Substitutions in a nanobody against Cas2

The target is the CRISPR-associated endoribonuclease Cas2 from Negativicutes.

Target sequence: MEFVAADERRYIVLVIYDIVDNKRRNRMVTCVERYGIRVQKSAFEAFLSKKKYERLVEETSRLIDLETDSLRIYLLADHTSVRSWGVGDRHIEDVIIF

Starting nanobody, numbered sequentially along the chain: EVQLVESGGGVVQPGRSLRLSCAASGFSWDIGSMHWVRQAPGKGLEWIGNILPASITYYNPSLKSLVTISRDDSTNTLYLQMNSLRAEDTAIYYCARADEVVVGPSVSDLQYWGKGTLVTVSS

In silico complex, binder last:
Amino acid sequence: MEFVAADERRYIVLVIYDIVDNKRRNRMVTCVERYGIRVQKSAFEAFLSKKKYERLVEETSRLIDLETDSLRIYLLADHTSVRSWGVGDRHIEDVIIF
Amino acid sequence: EVQLVESGGGVVQPGRSLRLSCAASGFSWDIGSMHWVRQAPGKGLEWIGNILPASITYYNPSLKSLVTISRDDSTNTLYLQMNSLRAEDTAIYYCARADEVVVGPSVSDLQYWGKGTLVTVSS
């Protein structure tokens, strides 16, 4: 089997945050939208190389106030199935474009 | 399997510095988050700080000037440097890990824990 460089392999990344300040929250949204798509008000999904995941971690963690906010970032398997219901969740096809 | 083994604890005099080590294996250092937590006698768990991918660190504000967290990727070792130790720093010190990045002082999200190493600050 031919080896693929680590930065060529991609992962589903889930970012979940709870940010109380409007300005910090807007900065977070602007940041995460450079990487992928917002799937809920405070949840974002992307399909990223390991290097972009590390950059995402660096950029998003800097936006958090440790006294009031929380941030969690999951690295998920690339075959993870997603089911969605309701309005505004139309981005399963965006995960496939890679 | 994730394994975390702390070392470097012992009896130290007030005002001294001490560096704790955590030998860590069974995971990628580029994923998730590594943490130091302590428990003083008769008290609950107190989060000290963490290190994230790209060696980004965050600290409990009450301890920020007294501690430094670092890692050595070549030896898979996490470190806690503690300066100007006081009697109230007497505690069991734990190395801990979450498979996700956790930013915030909560310890309830940490999935893997070492056995801890005892630091006693006594004159």

All structures and effects on binding are computed estimates, and none has been tested by experiment.

Candidate 1. Binder I56 in CDR2 rests against target E58, while V101 in CDR3 touches target V57 and I73 and shares a backbone hydrogen bond with I73. Does I56F + V101E make the association less stable? Prediction: Yes, it becomes less stable, and the starting design remains the parent sequence. No reliable bound arrangement emerges. Placing a charge against two nonpolar side chains is a plausible cause, but the substitutions cannot be judged separately.

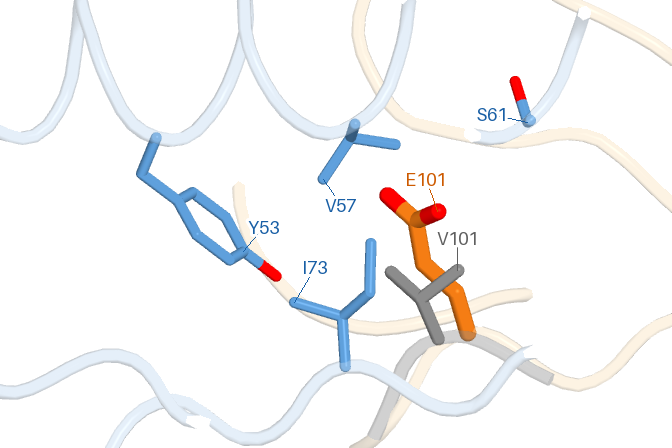
V101E overlaid on the parent's pose near target Y53, V57, S61 and I73, with the old side chain gray, the new one orange and target residues blue. Here and below, any dashes link polar atoms that lie close in one sampled model; the text follows the consensus of the predictions, so the two can differ.

Candidate 2. Binder S28 in CDR1 only grazes target K50, and V102 in CDR3 lightly touches target L71 and R72. If we introduce S28T + V102A, what happens to binding? Prediction: Binding decreases, so the parent sequence stays. The variant cannot be placed on the target with confidence, and such faint original contacts do not explain the loss.

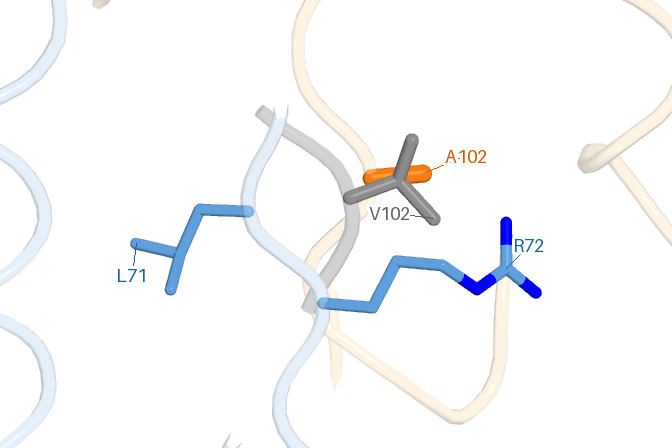
V102A overlaid on the parent's pose, beside target L71 and R72.

Candidate 3. Binder I31 in CDR1 lies against target L75. How does I31F compare with the parent sequence? Prediction: It probably outperforms it by a wide margin, and it becomes the new parent. F31 keeps the L75 contact and also reaches target Y11, K50 and Y53, while binder P53 now meets target Y53. The aromatic ring likely fills a tyrosine-lined patch that isoleucine only partly covers.

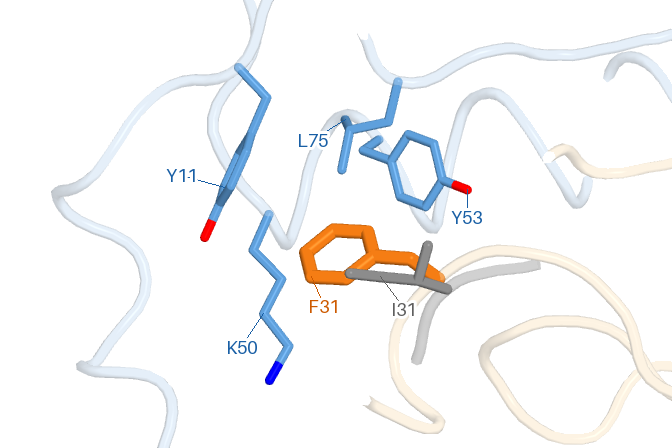
I31F with target Y11, K50, Y53 and L75.

Candidate 4. Binder G104 in CDR3 skims target I64, L66, D69 and S70. Say we put G104S into the binder: gain, loss, or no real change in binding? Prediction: No real change, and the parent sequence is kept. Serine touches target L66 and hydrogen-bonds to its backbone, while binder P61 and V103 pick up contacts with target E67 and S61, respectively. The new bond may merely repay the cost of displacing water.

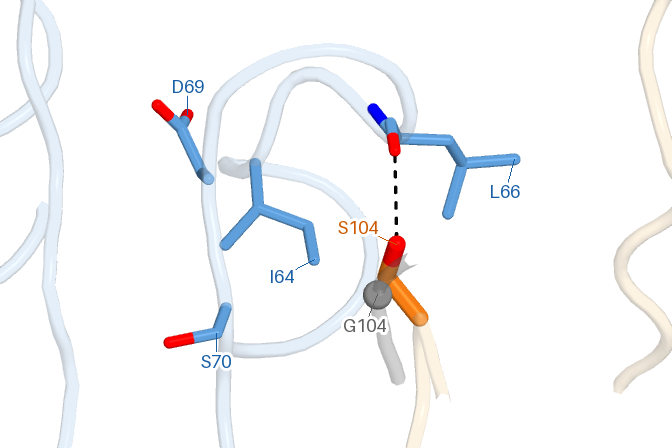
G104S with target I64, L66, D69 and S70.

Candidate 5. Binder V101 sits against target V57 and I73, pairing with the I73 backbone, and its neighbor V102 just brushes target L71. Does V101M + V102W reduce how well the binder holds the target? Prediction: Yes, the hold is greatly reduced, and neither substitution is kept. No dependable complex is modeled. Larger side chains may crowd CDR3 away from the target strand, though either one could be responsible.

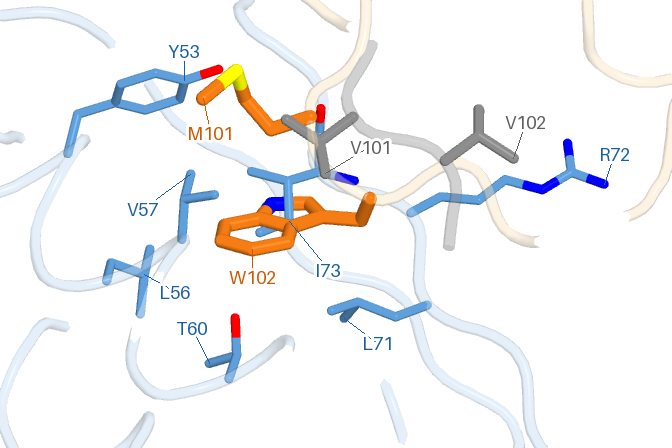
V101M + V102W overlaid on the parent's pose, with target Y53, L56, V57, T60, L71, R72 and I73.

Candidate 6. Binder D30 in CDR1 forms a salt bridge with target K50 but lies near the like-charged E54. Binder V103 in CDR3 contacts target I64 and L71 and shares a backbone hydrogen bond with L71. Is binding preserved in the D30G + V103E variant? Prediction: No, it is sharply reduced, and the parent sequence stands. The binder's placement becomes uncertain. Losing the salt bridge, pushing a carboxylate into a nonpolar site, or both could account for this.

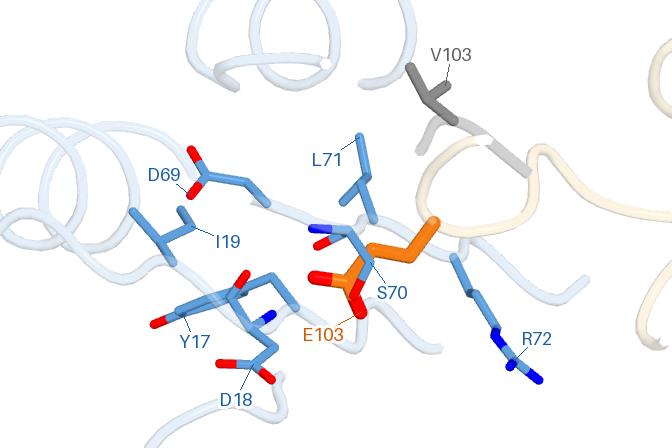
V103E overlaid on the parent's pose, with target Y17, D18, I19, D69, S70, L71 and R72.

Candidate 7. Binder D109 in CDR3 leans on target R72 and forms a salt bridge with it. Does D109N make the association less stable? Prediction: No, it becomes more stable, and D109N joins the parent sequence. Asparagine stays against R72 and hydrogen-bonds to it. With binder E100 also near that arginine, a second negative charge may be unnecessary, and a neutral amide costs less to remove from water.

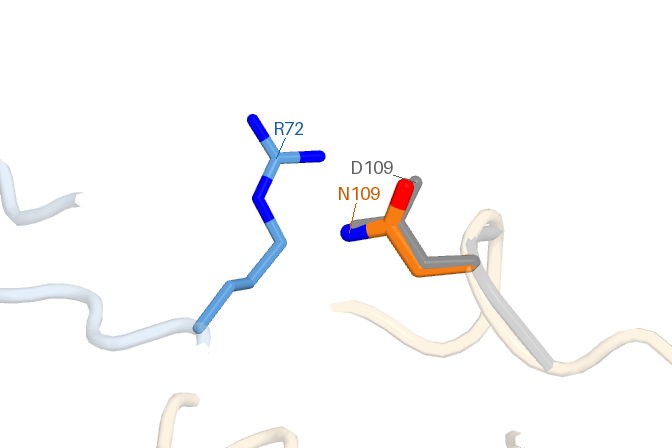
D109N with target R72.

Candidate 8. Binder Y58 in CDR2 touches target S61 and L66, hydrogen-bonding to the S61 side chain and the backbone of S61 and R62. What happens to binding on introducing Y58L? Prediction: Binding increases, and the substitution is carried forward. Leucine hardly reaches S61 and L66, but binder framework residue W47 now meets target L66, and binder E100 regains a salt bridge with target R72. Removing the bulky ring may let the binder settle in a way that outweighs the lost hydrogen bonds.

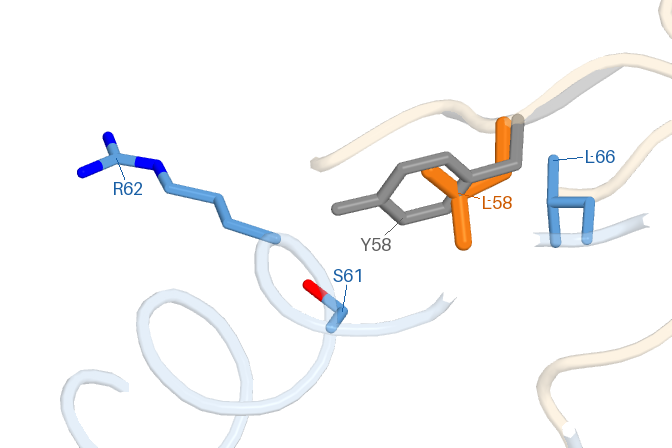
Y58L with target S61, R62 and L66.

Candidate 9. Binder V101 still nestles against target V57 and I73, with its backbone bonded to I73. How does V101L fare against the parent sequence? Prediction: It probably underperforms by a wide margin, so valine stays. The modeling finds no convincing way to dock this variant. Since leucine is also nonpolar, the likely problem is shape: it reaches farther and lacks the beta branching that suits valine to strand pairing.

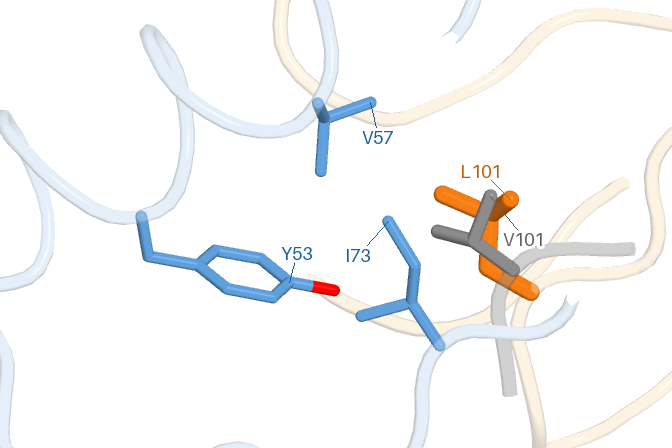
V101L with target Y53, V57 and I73.

Candidate 10. Binder G104 now makes only glancing contact with target L66 and D69. Say we build in G104L: gain, loss, or no real change? Prediction: A large loss, leaving the parent sequence as it is. Leucine lies against target S70. Given that serine is tolerated here, a bulky side chain probably disturbs the way CDR3 fits beside the target loop.

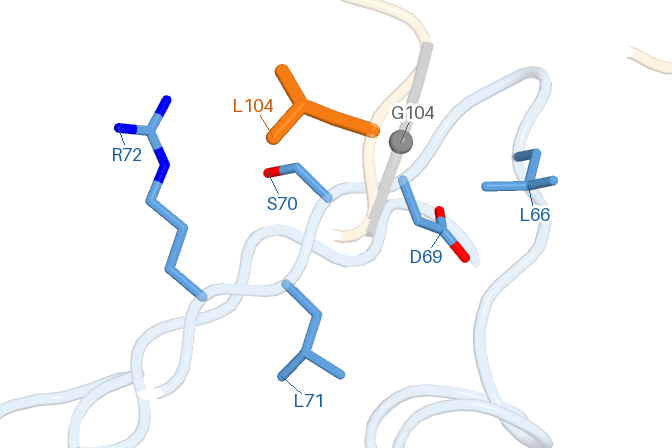
G104L with target L66, D69, S70, L71 and R72.

Candidate 11. Binder E100 in CDR3 forms a salt bridge with target R72 and rests on Y74. Does E100Y loosen the binder's hold on the target? Prediction: Yes, the hold is reduced, and glutamate is retained. Tyrosine contacts both target residues and hydrogen-bonds to R72. That apparently fails to replace the charge pairing, which may matter more now that binder position 109 is neutral.

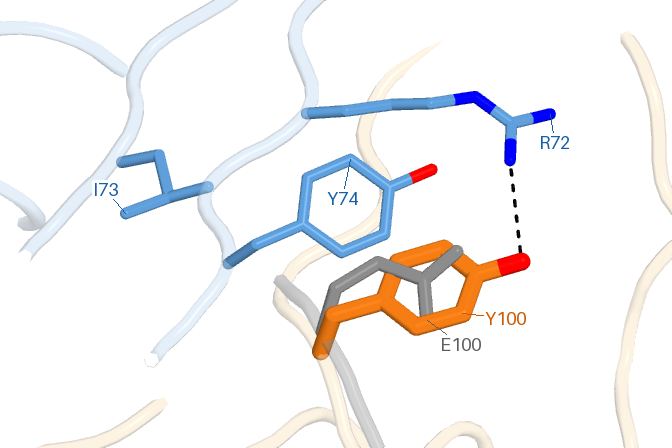
E100Y with target R72, I73 and Y74.

Candidate 12. Binder L58 is only just in contact with target S61 and L66. Is binding preserved in the L58M variant? Prediction: Yes, it is essentially preserved, and the parent sequence keeps leucine. Methionine makes fuller contact with both residues, but the cost of ordering its flexible side chain may cancel any benefit.

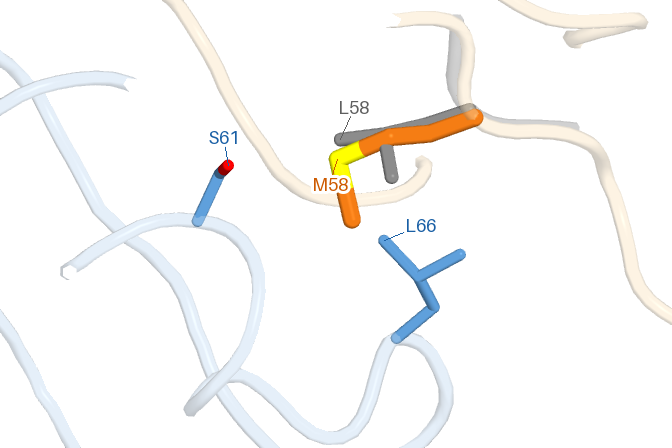
L58M with target S61 and L66.

Candidate 13. Binder A54 in CDR2 sits against E54 on the target helix. Does A54G make the association less stable? Prediction: No, stability is about the same, and alanine stays in the parent sequence. Glycine keeps only a faint contact with target E54, which suggests that the methyl group contributes little.

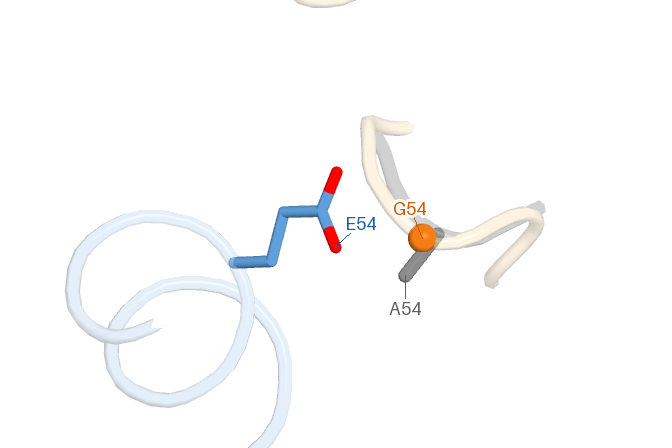
A54G with target E54.

Candidate 14. In CDR3, binder G104 grazes target L66 and D69, and P105 lightly touches L66. If we introduce G104S + P105R, what happens to binding? Prediction: Binding increases, and both substitutions enter the parent sequence. Serine only brushes target L66 and S70, whereas arginine lies along L66 and forms a salt bridge with target E67. Because G104S alone makes little difference in an earlier parent, arginine is the likelier source of the gain, although it is not tested alone.

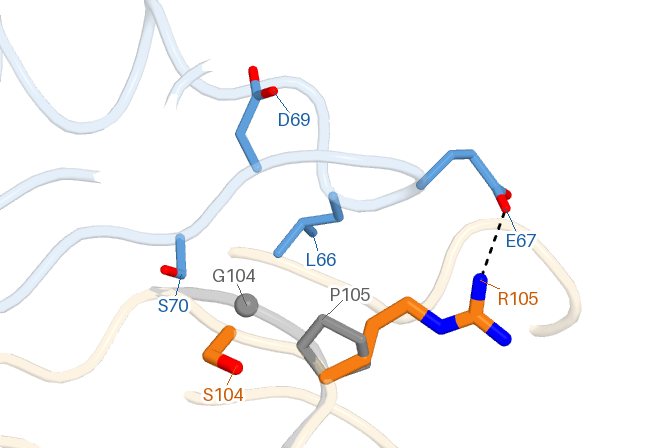
G104S + P105R with target L66, E67, D69 and S70.

Candidate 15. Binder V101 contacts the side chains of target V57 and I73 and bonds to the I73 backbone. How does V101A measure up to the parent sequence? Prediction: It probably falls far short, and it is set aside. Alanine retains the backbone bond and the V57 contact, and binder V103 gains a contact with target S61, but packing against I73 disappears. With leucine also disfavored, this site seems to need valine's particular size and shape.

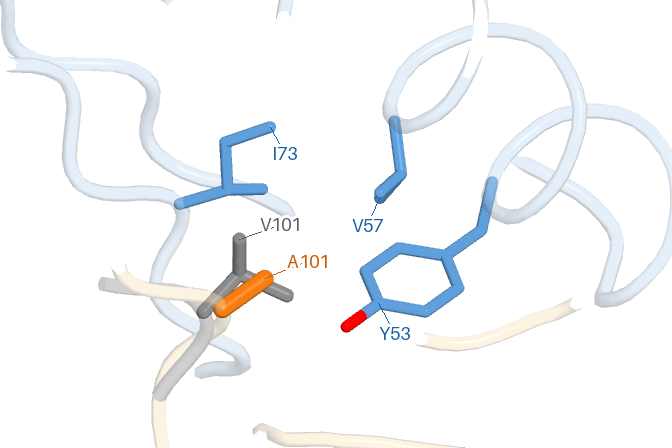
V101A with target Y53, V57 and I73.

Candidate 16. Binder P53 in CDR2 rests on target Y53, while binder S104 skims target L66 and S70. Say we make P53Q + S104I: gain, loss, or no real change? Prediction: A large loss, so neither is adopted. Glutamine contacts target E54 and V57 and hydrogen-bonds to the E54 backbone, isoleucine meets target S70 and R72, and binder I56 loses contact with target V57. Bulk at 104 would fit the G104L result, but giving up the rigid proline may also contribute.

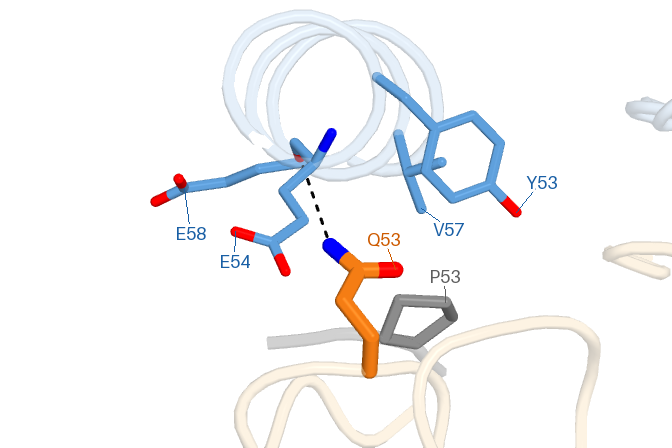
P53Q with target Y53, E54, V57 and E58.

Candidate 17. Binder V103 fits against target I64 and L71 and pairs with the L71 backbone. Does V103F weaken the hold on the target? Prediction: Yes, the hold is much weaker, and valine is kept. Phenylalanine preserves both interactions with L71 but trades I64 for target S61, while binder N109 regains a hydrogen bond to target R72. The ring is probably too large for the nonpolar recess that valine occupies.

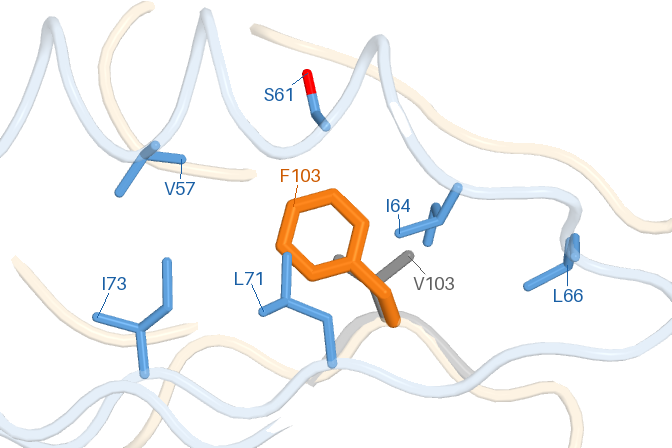
V103F with target V57, S61, I64, L66, L71 and I73.

The best design overall is candidate 14, which carries I31F + Y58L + G104S + P105R + D109N and is predicted to bind far better than the starting nanobody.

Final sequence: EVQLVESGGGVVQPGRSLRLSCAASGFSWDFGSMHWVRQAPGKGLEWIGNILPASITLYNPSLKSLVTISRDDSTNTLYLQMNSLRAEDTAIYYCARADEVVVSRSVSNLQYWGKGTLVTVSS

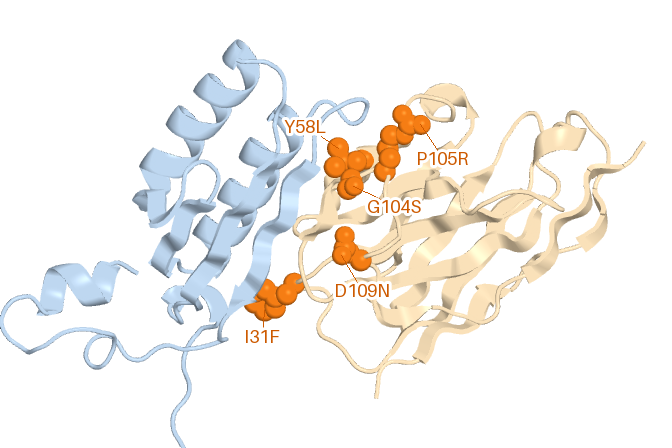
The whole final complex, with the target pale blue, the binder pale orange and the side chains that differ from the start as orange spheres.

Against this target, the predictions favor a CDR3 that pairs backbone to backbone with the strand bearing target L71 and I73. Valine suits both pairing positions, with binder V101 against target V57 and I73, and binder V103 against target I64 and L71. An aromatic ring at binder position 31, covering target Y11, Y53 and L75, gives the largest predicted gain. Binder L52, P53 and I56 line the target helix, and leucine or methionine at binder position 58 is preferred to tyrosine.

Around this core, the predictions favor polar side chains matched to the target's charges. Binder D30 pairs with target K50, and binder R105, introduced together with S104, pairs with target E67. Near target R72 and Y74, the preferred binder combination is glutamate at 100 and neutral asparagine at 109, although the final model shows E100 only against Y74.

The predictions argue against shrinking or lengthening binder V101, placing a ring at 103 or 100, or putting a bulky residue at 104, where glycine and serine both fit. Negative charge at 101 or 103 also looks unfavorable, though that evidence comes only from paired substitutions. Extra contacts alone are a poor guide, as the modeled gains appear to depend on side chains that fit without disturbing the paired strands.